An Fv against an anti-sigma factor antagonist from Chloroflexota

A glutamate projecting from a short helix was the most distinctive residue of this site on the target, an anti-sigma factor antagonist from Chloroflexota. The starting antibody Fv surrounded it with a serine, an asparagine and an aromatic ring. No experiment contributed to this account, in which both the structures and the effects on binding were predicted by computation.

Target sequence: MAESIVNIEVEDLKRVELVKVNGRIDSSNAAEFDNVLKEVVGRKHNVVLEMSGVDYISSAGLRAMIALLRECKKHKGNVRLANPSERVVEVLALAGLDSLFDVYDSEAAAVGSF

Starting design: VH: QVQLQESGPGLVKPSETLSLTCTVSGFTSSAYLDHWVRQAPGKGLEWLGVIFRSGNTNYNTPFTSRLTISVDTSKNQFSLKLSSVTAADTAVYYCARSFGTAFVHWGQGTLVTVSS VL: EIVLTQSPDFQSVTPKEKVTITCRASQSVLDGLHWYQQKPDQSPKLLIKHASTLQSGIPSRFSGSGSGTDFTLTINSLEAEDAATYYCQQNFFGIRTFGQGTKLEIK

Backbone model:
């Protein structure tokens, strides 16, 4: 897909915010992604990002994830990654940012970790 | 259940290339990454590098000029080549698999001795 | 490069004692610090991930705490089988480093 539409679904659960992201996070939509995450962290500070459907993430997208994590940590919360795609795993690891996020192989495991 | 097994020669002459293969079996996940780690006799653990399924790698700084890690997905194998070895490269070599950032699976290790 | 310094290097311990091992990072690694046990002639085994999360199958007498630069592994009632070398590990900025190890021996 030369130009992808990002789809972001948010579920406001009892103790966590579950954010399911599909598509490509690039320079054209990174600000929108960041704004959704800012809204999410305004409600709760335990956040699960389900990213199995993310086939690309730009540096701006990574910065949005780091900003979310900082805000969550400031309030004694955290951000967990559920089912990150091979591409997301590689981009985080090559950027040296993979240590920031604990990873789970299911949404249920990530939500249950809180 | 994931299992990793190192294979390769246990003795390598100085200045030659150390070559090892890790064979992986069992379930896999997109979050697993494959690594080489070594441990000189009586010493601690030293990370050598990681390989991604894309074939991209990241190596520990002292090894960037001598280390090559490669993957053969058709055989479920990844390999290590370390060129221009010296006695300082004598160690137990482990292949290991990380999930997230922690090393959750380890091979049994294989001792490689660099000696004339 | 982030240097991890463990303390002590060696400790002789008695069964049923509470044992504490520390790991200090040269700069903050947040909670991205993991603990491993290595028995003689064996591969390392993951005990604790992300400072405090106990790995599945690890006895509850093991616990971890800390964040930032100062981390602690605790064994709350030492058993003879816990005689081993313990390592902390981080991978901040893409380079994995280990502490120098802490060897526990049974008296």
């Amino acid at each position: 897909m030369a130009e992808s539409i990002v789809n972001i679904e948010v579920e406001d659960l009892k103790r966590v915010e579950l954010v399911k992201v599909n598509g490509r996070i690039d320079s054209s939509n990174a600000a929108e992604f960041d704004n959704v995450l800012k809204e999410v962290v305004g409600r709760k500070h335990n956040v699960v990002l389900e990213m199995s459907g993310v086939d690309y993430i730009s540096s701006a997208g990574l910065r949005a994830m780091i900003a979310l994590l900082r805000e969550c940590k400031k309030h004694k919360g955290n951000v967990r990654l559920a089912n990150p795609s091979e591409r997301v795993v590689e981009v985080l690891a090559l950027a040296g940012l993979d240590s920031l996020f604990d990873v789970y192989d299911s949404e249920a495991a990530a939500v249950g970790s809180f | 259940q994931v299992q990793l097994q190192e294979s390769g020669p246990g003795l390598v002459k100085p200045s030659e290339t150390l070559s090892l293969t890790c064979t992986v079996s069992g379930f896999t996940s997109s979050a697993y990454l494959d690594h080489w780690v070594r441990q000189a006799p009586g010493k601690g653990l030293e990370w050598l590098g990681v390989i991604f399924r894309s074939g991209n790698t990241n190596y520990n700084t002292p090894f960037t000029s001598r280390l090559t890690i490669s993957v053969d997905t058709s055989k479920n194998q990844f390999s290590l080549k370390l060129s221009s070895v010296t006695a300082a490269d004598t160690a137990v070599y482990y292949c290991a698999r990380s999930f997230g950032t922690a090393f959750v699976h380890w091979g049994q290790g294989t001792l490689v001795t660099v000696s004339s | 490069e982030i240097v991890l310094t463990q303390s002590p290097d060696f400790q002789s311990v008695t069964p049923k004692e509470k044992v504490t091992i520390t790991c200090r990072a040269s700069q903050s690694v947040l909670d991205g610090l993991h603990w491993y046990q290595q028995k003689p002639d064996q591969s390392p085994k993951l005990l604790i991930k992300h400072a405090s999360t106990l790995q599945s199958g690890i006895p509850s007498r093991f616990s971890g705490s800390g964040s930032g630069t100062d981390f602690t592994l605790t064994i709350n009632s030492l058993e003879a089988e816990d005689a081993a070398t313990y390592y902390c590990q981080q991978n901040f900025f893409g380079i994995r480093t280990f502490g120098q190890g802490t060897k526990l021996e049974i008296k």

Numbering runs sequentially along each chain, and antibody residues are marked VH or VL. The glutamate, target Glu90, shared its helix with Glu86, Val89, Ala93 and Leu94, which faced CDR-H1 and CDR-H2. The following stretch of the target, Gly96 to Asp105, faced CDR-H3 and the VL loops. Each variant was made from the best design so far and compared with it, and replacements were kept only where stated.

VH Asn58 to Lys, in CDR-H2, ranked better than the start and was kept. The asparagine had made no lasting contact, whereas the lysine just reached target Ala93 and Leu94. A long, positively charged side chain may suit this end of the helix, where backbone carbonyls tend to be exposed.

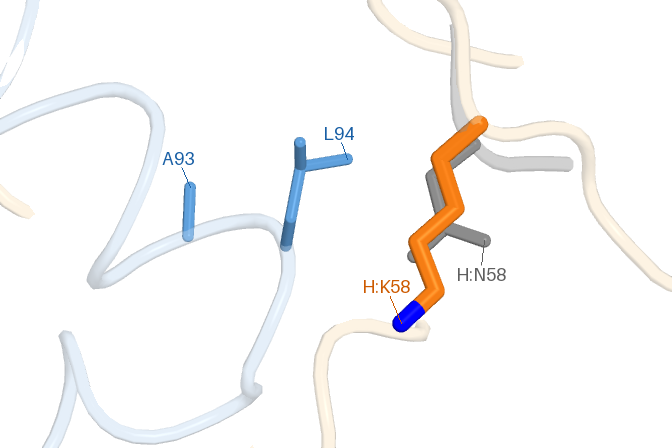
VH Asn58 to Lys is shown with the old side chain in gray, the new one in orange, and target Ala93 and Leu94 in blue. Only one of the repeated predictions is pictured each time, with dashes for its possible hydrogen bonds; some don't hold up in repeat predictions, and the text doesn't count them.

VH Leu33 to Phe, in CDR-H1, was predicted to diminish binding. The leucine had rested on target Val89, and the ring extended that contact to Glu90, but VH Ser30 lost its hydrogen bond to the backbone of target Pro84. The extra bulk may have displaced the loop, costing more than the added packing returned.

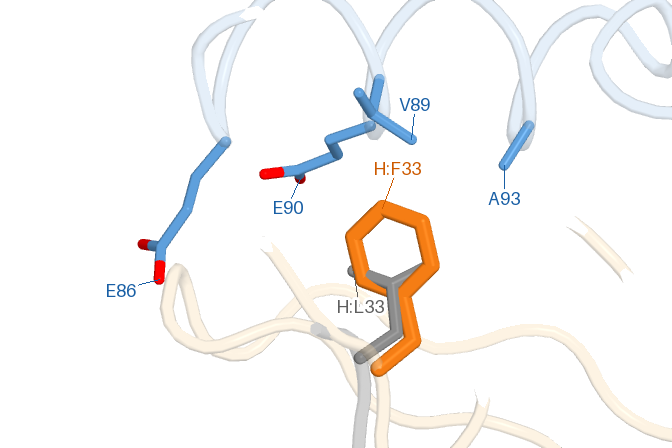
VH Leu33 to Phe is shown beside target Glu86, Val89, Glu90 and Ala93.

VL Phe92 to Gln with VL Phe93 to His, both in CDR-L3, scored below the best design so far. At VL position 92, packing against target Ser99 and Leu100 gave way to a hydrogen bond with Ser99. The histidine grazed target Gly96, as its predecessor had, and also Ser99. The polar bond probably did not repay the lost aromatic surface, although the replacements were not tested apart.

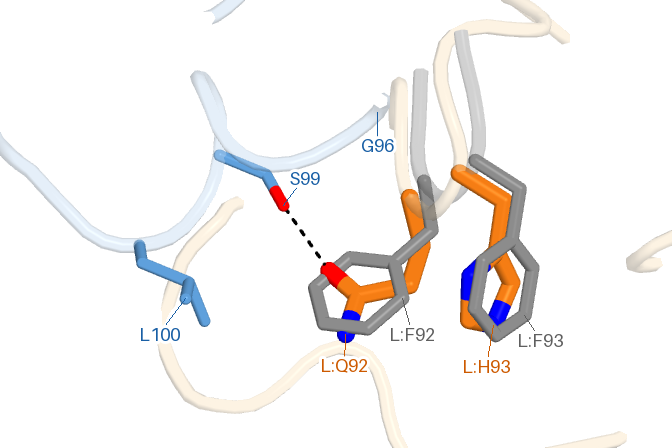
VL Phe92 to Gln and VL Phe93 to His appear with target Gly96, Ser99 and Leu100.

VH Ser98 to Thr, in CDR-H3, left predicted affinity essentially unchanged. Neither residue held a contact with the target, so the added methyl group apparently had little to gain or disturb.

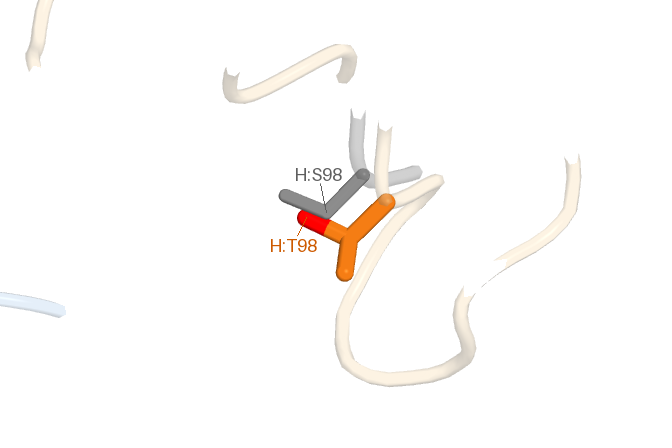
VH Ser98 to Thr is shown with no target residue close enough to be drawn.

VH Thr101 to Asn, also in CDR-H3, ranked worse. The threonine had lain against target Asp98 and Ser99, and the asparagine exchanged that fit for a hydrogen bond to the Asp98 backbone. An amide must shed water to make such a bond, which may have left it less useful than the compact, branched threonine.

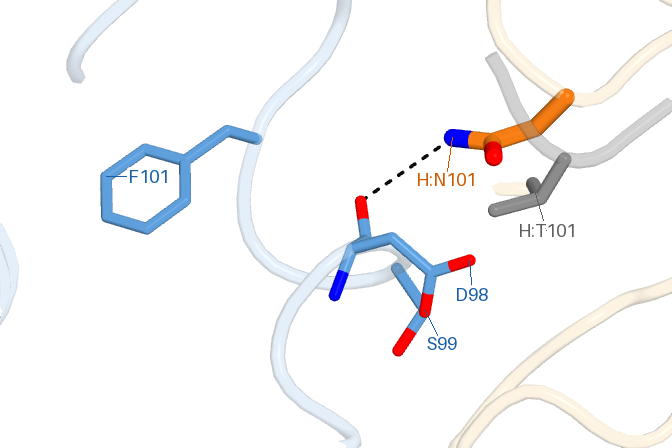
VH Thr101 to Asn appears with target Asp98, Ser99 and Phe101.

VH Asn56 to His with VL Gly94 to Ala scored far below the best design so far. The CDR-H2 asparagine had been hydrogen-bonded to target Glu90, and the CDR-L3 glycine had brushed target Ala93 and Gly96. The variant could not be placed reliably on the target, so its contacts were unknown. A disturbed bond to Glu90 or crowding where the glycine had been could each have contributed.

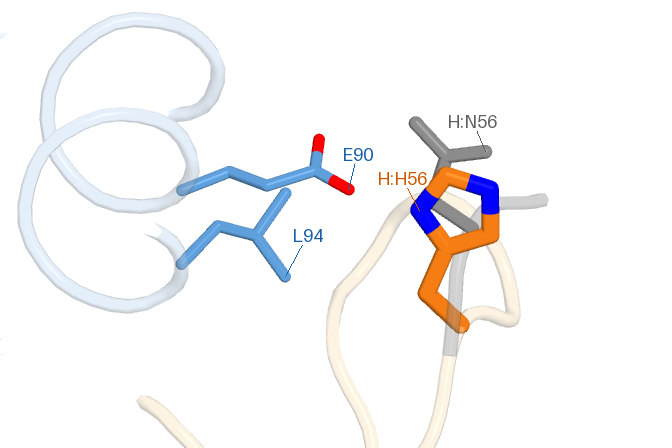
VH Asn56 to His is shown near target Glu90 and Leu94.

VH Phe52 to His with VH Phe99 to Ile ranked about level with the best design so far. In CDR-H2, the histidine retained packing against target Glu90 but gave up Ala93 and Leu94. In CDR-H3, the isoleucine kept none of the ring's contacts with target Val103, Tyr104 and Asp105. These losses did not explain the level result, and because the Fv took a different pose, the variant said little about either ring in the original arrangement.

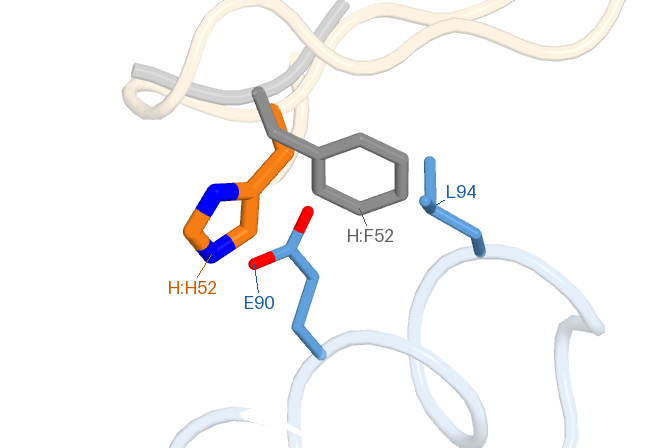
VH Phe52 to His appears with target Glu90 and Leu94, with the old binder laid onto the new pose.

VH Ser30 to Ala with VH Ala31 to Trp, both in CDR-H1, was expected to reduce affinity greatly. The new alanine still lay against target Ser85 and Glu86 but lacked the hydroxyl that had bonded to the Pro84 backbone. The tryptophan pressed on target Pro84, Val89, Leu92 and Val103, a patch that VH Ala31 had only skimmed. The missing bond, strain from fitting the indole, or both may have outweighed the broader contact.

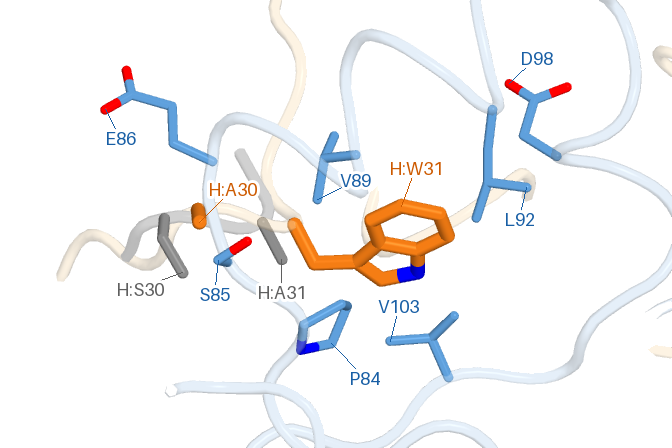
VH Ser30 to Ala and VH Ala31 to Trp are shown among target residues including Pro84, Glu86, Val89, Leu92 and Val103.

VH Tyr32 to Asn with VH Thr57 to Ala was predicted to boost binding, and both joined VH Lys58 in the best design so far. Neither residue at VH position 32, in CDR-H1, engaged the target steadily, and the alanine in CDR-H2 lost the threonine's faint contact with target Leu94. The contacts did not account for the gain, which may have arisen within the loops themselves.

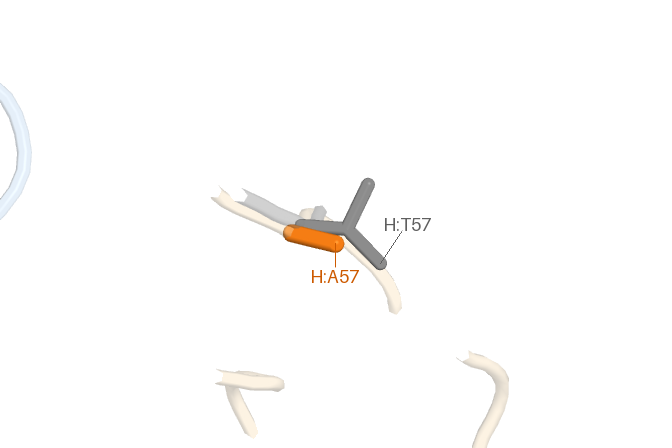
VH Thr57 to Ala is shown with no target residue near enough to be drawn.

VH Phe52 to Tyr with VL Asn91 to Ile ranked far worse. The phenylalanine had covered target Glu90, Ala93 and Leu94, while the CDR-L3 asparagine had donated a hydrogen bond to target Asp98. No dependable pose emerged for the variant. An isoleucine side chain cannot make that bond, and a tyrosine hydroxyl might fit poorly against the helix, but their effects could not be separated.

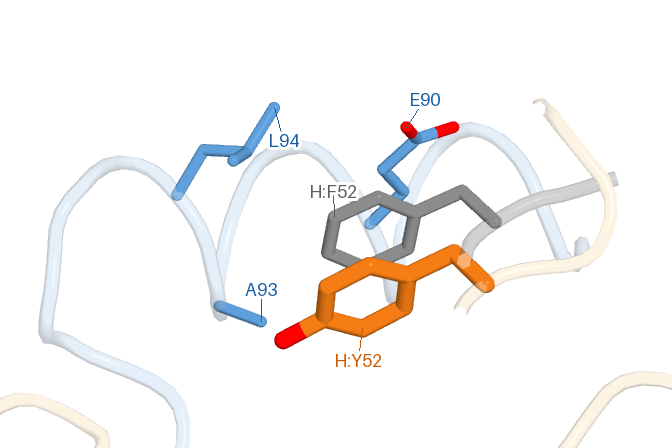
VH Phe52 to Tyr appears with target Glu90, Ala93 and Leu94.

With VH Asn56 to Leu and VL Leu30 to Asp, predicted affinity decreased. The new VH leucine gave up the hydrogen bond to target Glu90 and only grazed Glu90 and Leu94. In CDR-L1, the aspartate traded a marginal contact with target Leu100 for a salt bridge to target Lys73. Salt bridges at an interface's edge often contribute little, and this one may not have offset leaving the glutamate short of a donor.

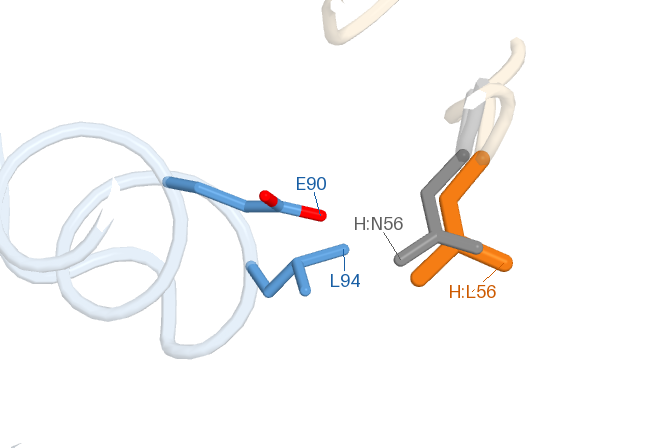
VH Asn56 to Leu is shown near target Glu90 and Leu94.

VH Leu33 to Val scored about the same as the best design so far and was not kept. The shorter side chain scarcely reached target Val89, on which the leucine had packed, and VH Arg53 stopped packing against target Glu86. Taken with the phenylalanine result, this suggested that the position tolerated a little less bulk more readily than more.

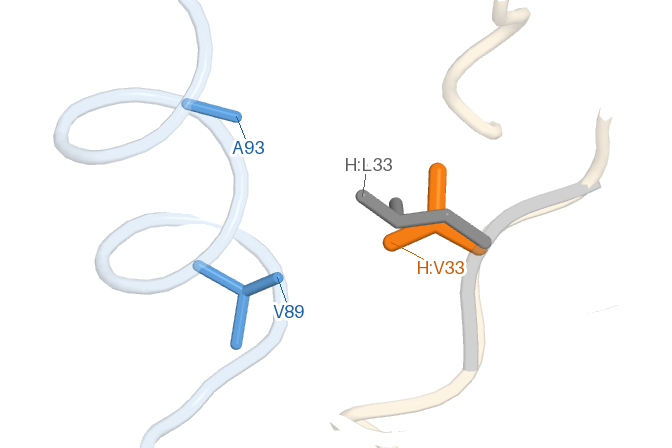
VH Leu33 to Val appears with target Val89 and Ala93.

With VH Ala31 to Gly and VH Lys58 to Asp, predicted affinity decreased sharply. The alanine had lightly touched target Val89 and Val103, and the lysine by this stage was hydrogen-bonded to the backbone of target Ala93 and Leu94. The variant's pose was too uncertain to interpret. Aspartate cannot donate to those carbonyls and would probably be repelled by them, while glycine may also have loosened CDR-H1.

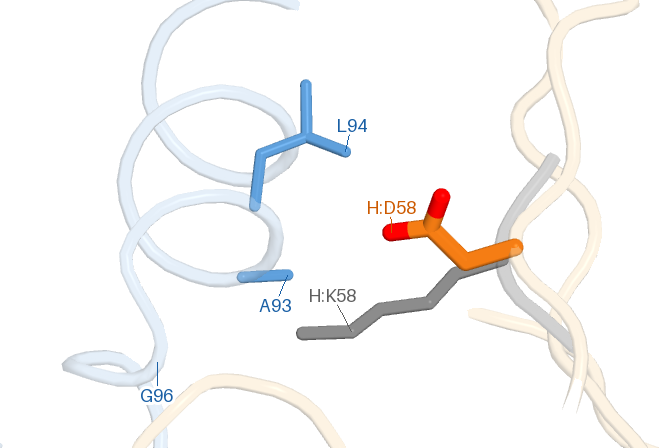
VH Lys58 to Asp is shown beside target Ala93, Leu94 and Gly96.

VH Ser98 to Thr with VL Gly32 to Val was expected to enhance affinity, and both replacements were carried forward. The threonine again made no lasting contact. The valine, in CDR-L1, settled against target Ser99, which the glycine had not engaged, although packing was lost between VH Arg53 and target Glu86 and between VL Phe92 and target Leu100. Since the threonine alone had been neutral in an earlier background, the valine filling a gap was the likelier source of the gain.

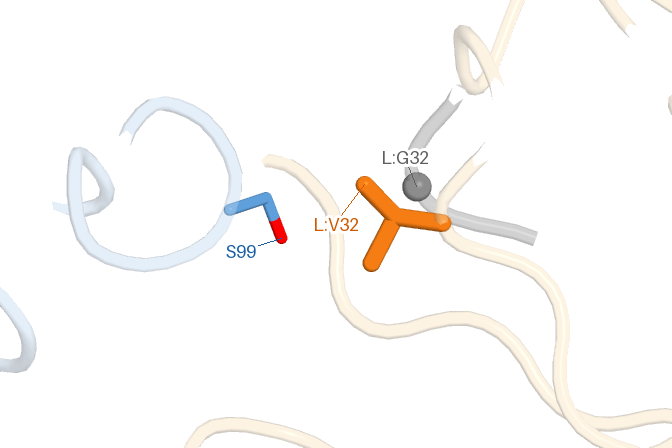
VL Gly32 to Val appears with target Ser99.

VH Phe99 to Gln ranked far worse. The ring had spread across target Val103, Tyr104 and Asp105, whereas the glutamine made only glancing contact with Val103. VL Asn91 also lost a hydrogen bond to target Ser99. In this pose, the target loop seemed to need a broad nonpolar face that a flexible amide could not supply.

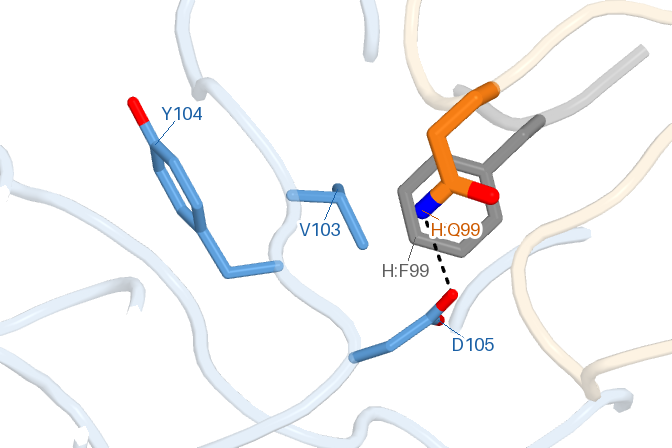
VH Phe99 to Gln is shown with target Val103, Tyr104 and Asp105.

VH Thr101 to Asn with VL Phe93 to Asn scored below the best design so far. The threonine now only skimmed target Asp98 and Ser99, while its replacement packed against Ser99 and bonded to its backbone. The VL asparagine added a faint contact with target Ser99 to the existing one with Gly96. Elsewhere, VH Lys58 gained a bond to the target Ala93 backbone, but target Ser99 lost a bond from VL Asn91 and packing from VL Phe92. The VH replacement had already ranked worse alone, making it the more probable cause.

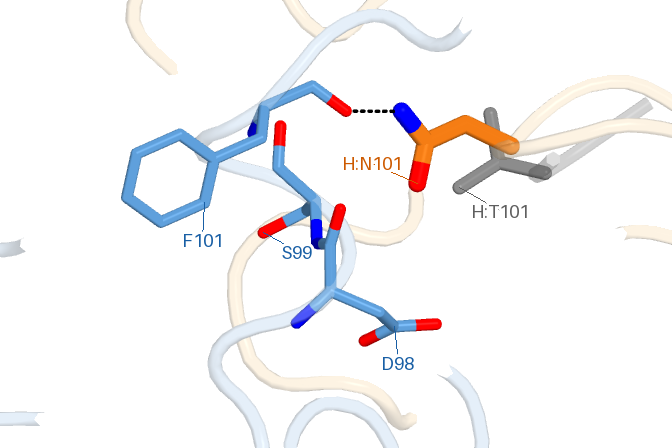
VH Thr101 to Asn is shown beside target Asp98, Ser99 and Phe101.

VH Phe99 to Trp with VH Thr101 to Asn was predicted to diminish binding greatly. The indole kept contact with target Val103 and Tyr104 but not Asp105, and the asparagine lay more firmly on target Ser99 than the threonine had. VL Phe92 shifted from target Ser99 to Leu100, and VL Asn91 lost a bond to Ser99. The drop exceeded those of the other variants carrying this asparagine, suggesting that the larger ring added a penalty of its own.

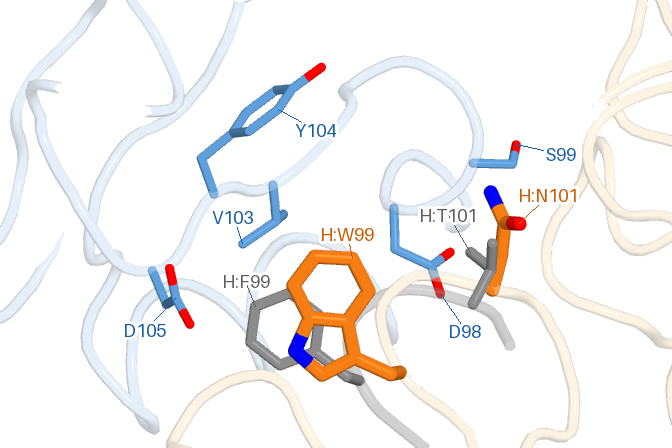
VH Phe99 to Trp and VH Thr101 to Asn appear with target Asp98, Ser99, Val103, Tyr104 and Asp105.

VL Phe93 to Leu made no appreciable difference to predicted affinity and was not kept. Both side chains only brushed target Gly96, with the leucine also grazing Ser99. VL Asn91 lost its hydrogen bonds to target Ser99 and VL Phe92 its packing there, while VH Lys58 gained a bond to the target Ala93 backbone. The ring therefore seemed dispensable, and similar losses at Ser99 were probably not enough to explain the preceding declines.

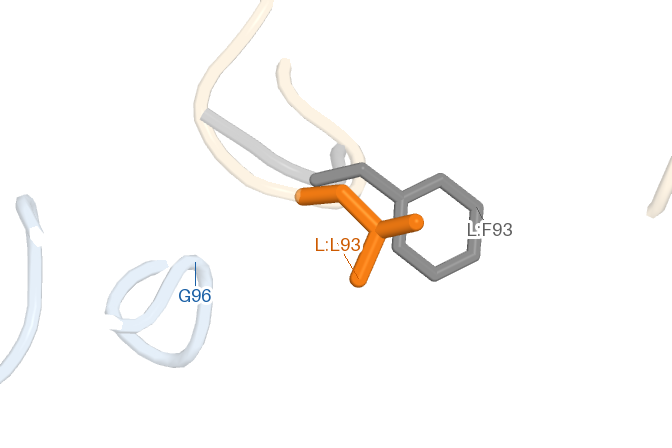
VL Phe93 to Leu is shown near target Gly96.

The best design overall combined VH Tyr32 to Asn, VH Thr57 to Ala, VH Asn58 to Lys, VH Ser98 to Thr and VL Gly32 to Val. It ranked far better than the start, and its interface was predicted with confidence.

Final design: VH: QVQLQESGPGLVKPSETLSLTCTVSGFTSSANLDHWVRQAPGKGLEWLGVIFRSGNAKYNTPFTSRLTISVDTSKNQFSLKLSSVTAADTAVYYCARTFGTAFVHWGQGTLVTVSS VL: EIVLTQSPDFQSVTPKEKVTITCRASQSVLDVLHWYQQKPDQSPKLLIKHASTLQSGIPSRFSGSGSGTDFTLTINSLEAEDAATYYCQQNFFGIRTFGQGTKLEIK

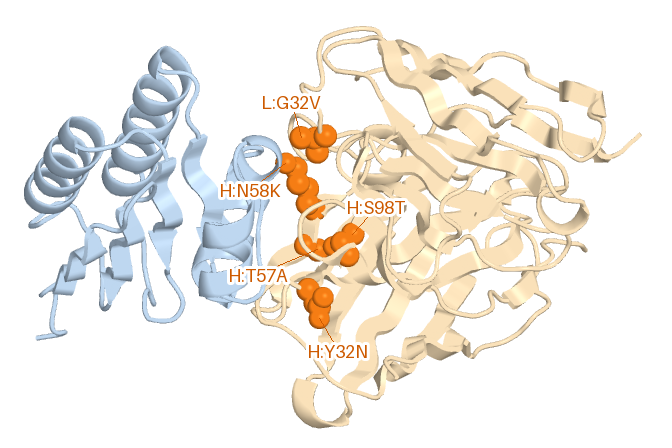
The whole final complex is shown with the target in pale blue, the binder in pale orange, and the side chains that differ from the start as orange spheres.

Along the target helix, the predictions favored hydrogen-bond donors for Glu90, supplied by VH Ser54 and VH Asn56, with VH Phe52 lying alongside. A medium aliphatic residue at VH position 33 met target Val89, and VH Ser30 bonded to the backbone of target Pro84. Lysine was preferred at VH position 58, near the end of the helix, although its backbone bonds came and went. VH Arg53 and VL Arg96 formed salt bridges with target Glu86 and Asp98, respectively, and VL His50 bonded to target Asp102, but these, like VH Ser54, were never varied.

Beyond that helix, the predictions favored phenylalanine at VH position 99 against target Val103 to Asp105. Around target Ser99 they favored compact or nonpolar side chains, namely VH Thr101, VL Val32 and VL Phe92, with VL Asn91 as a polar partner. They disfavored large aromatic replacements at VH positions 31 and 33, glutamine or tryptophan at VH position 99, and variants that lost VH Asn56 or put an acid at VH position 58, though several of these lessons rested on paired replacements. Around target Asp98 and Ser99 in particular, they argued against giving up close packing for a new hydrogen bond.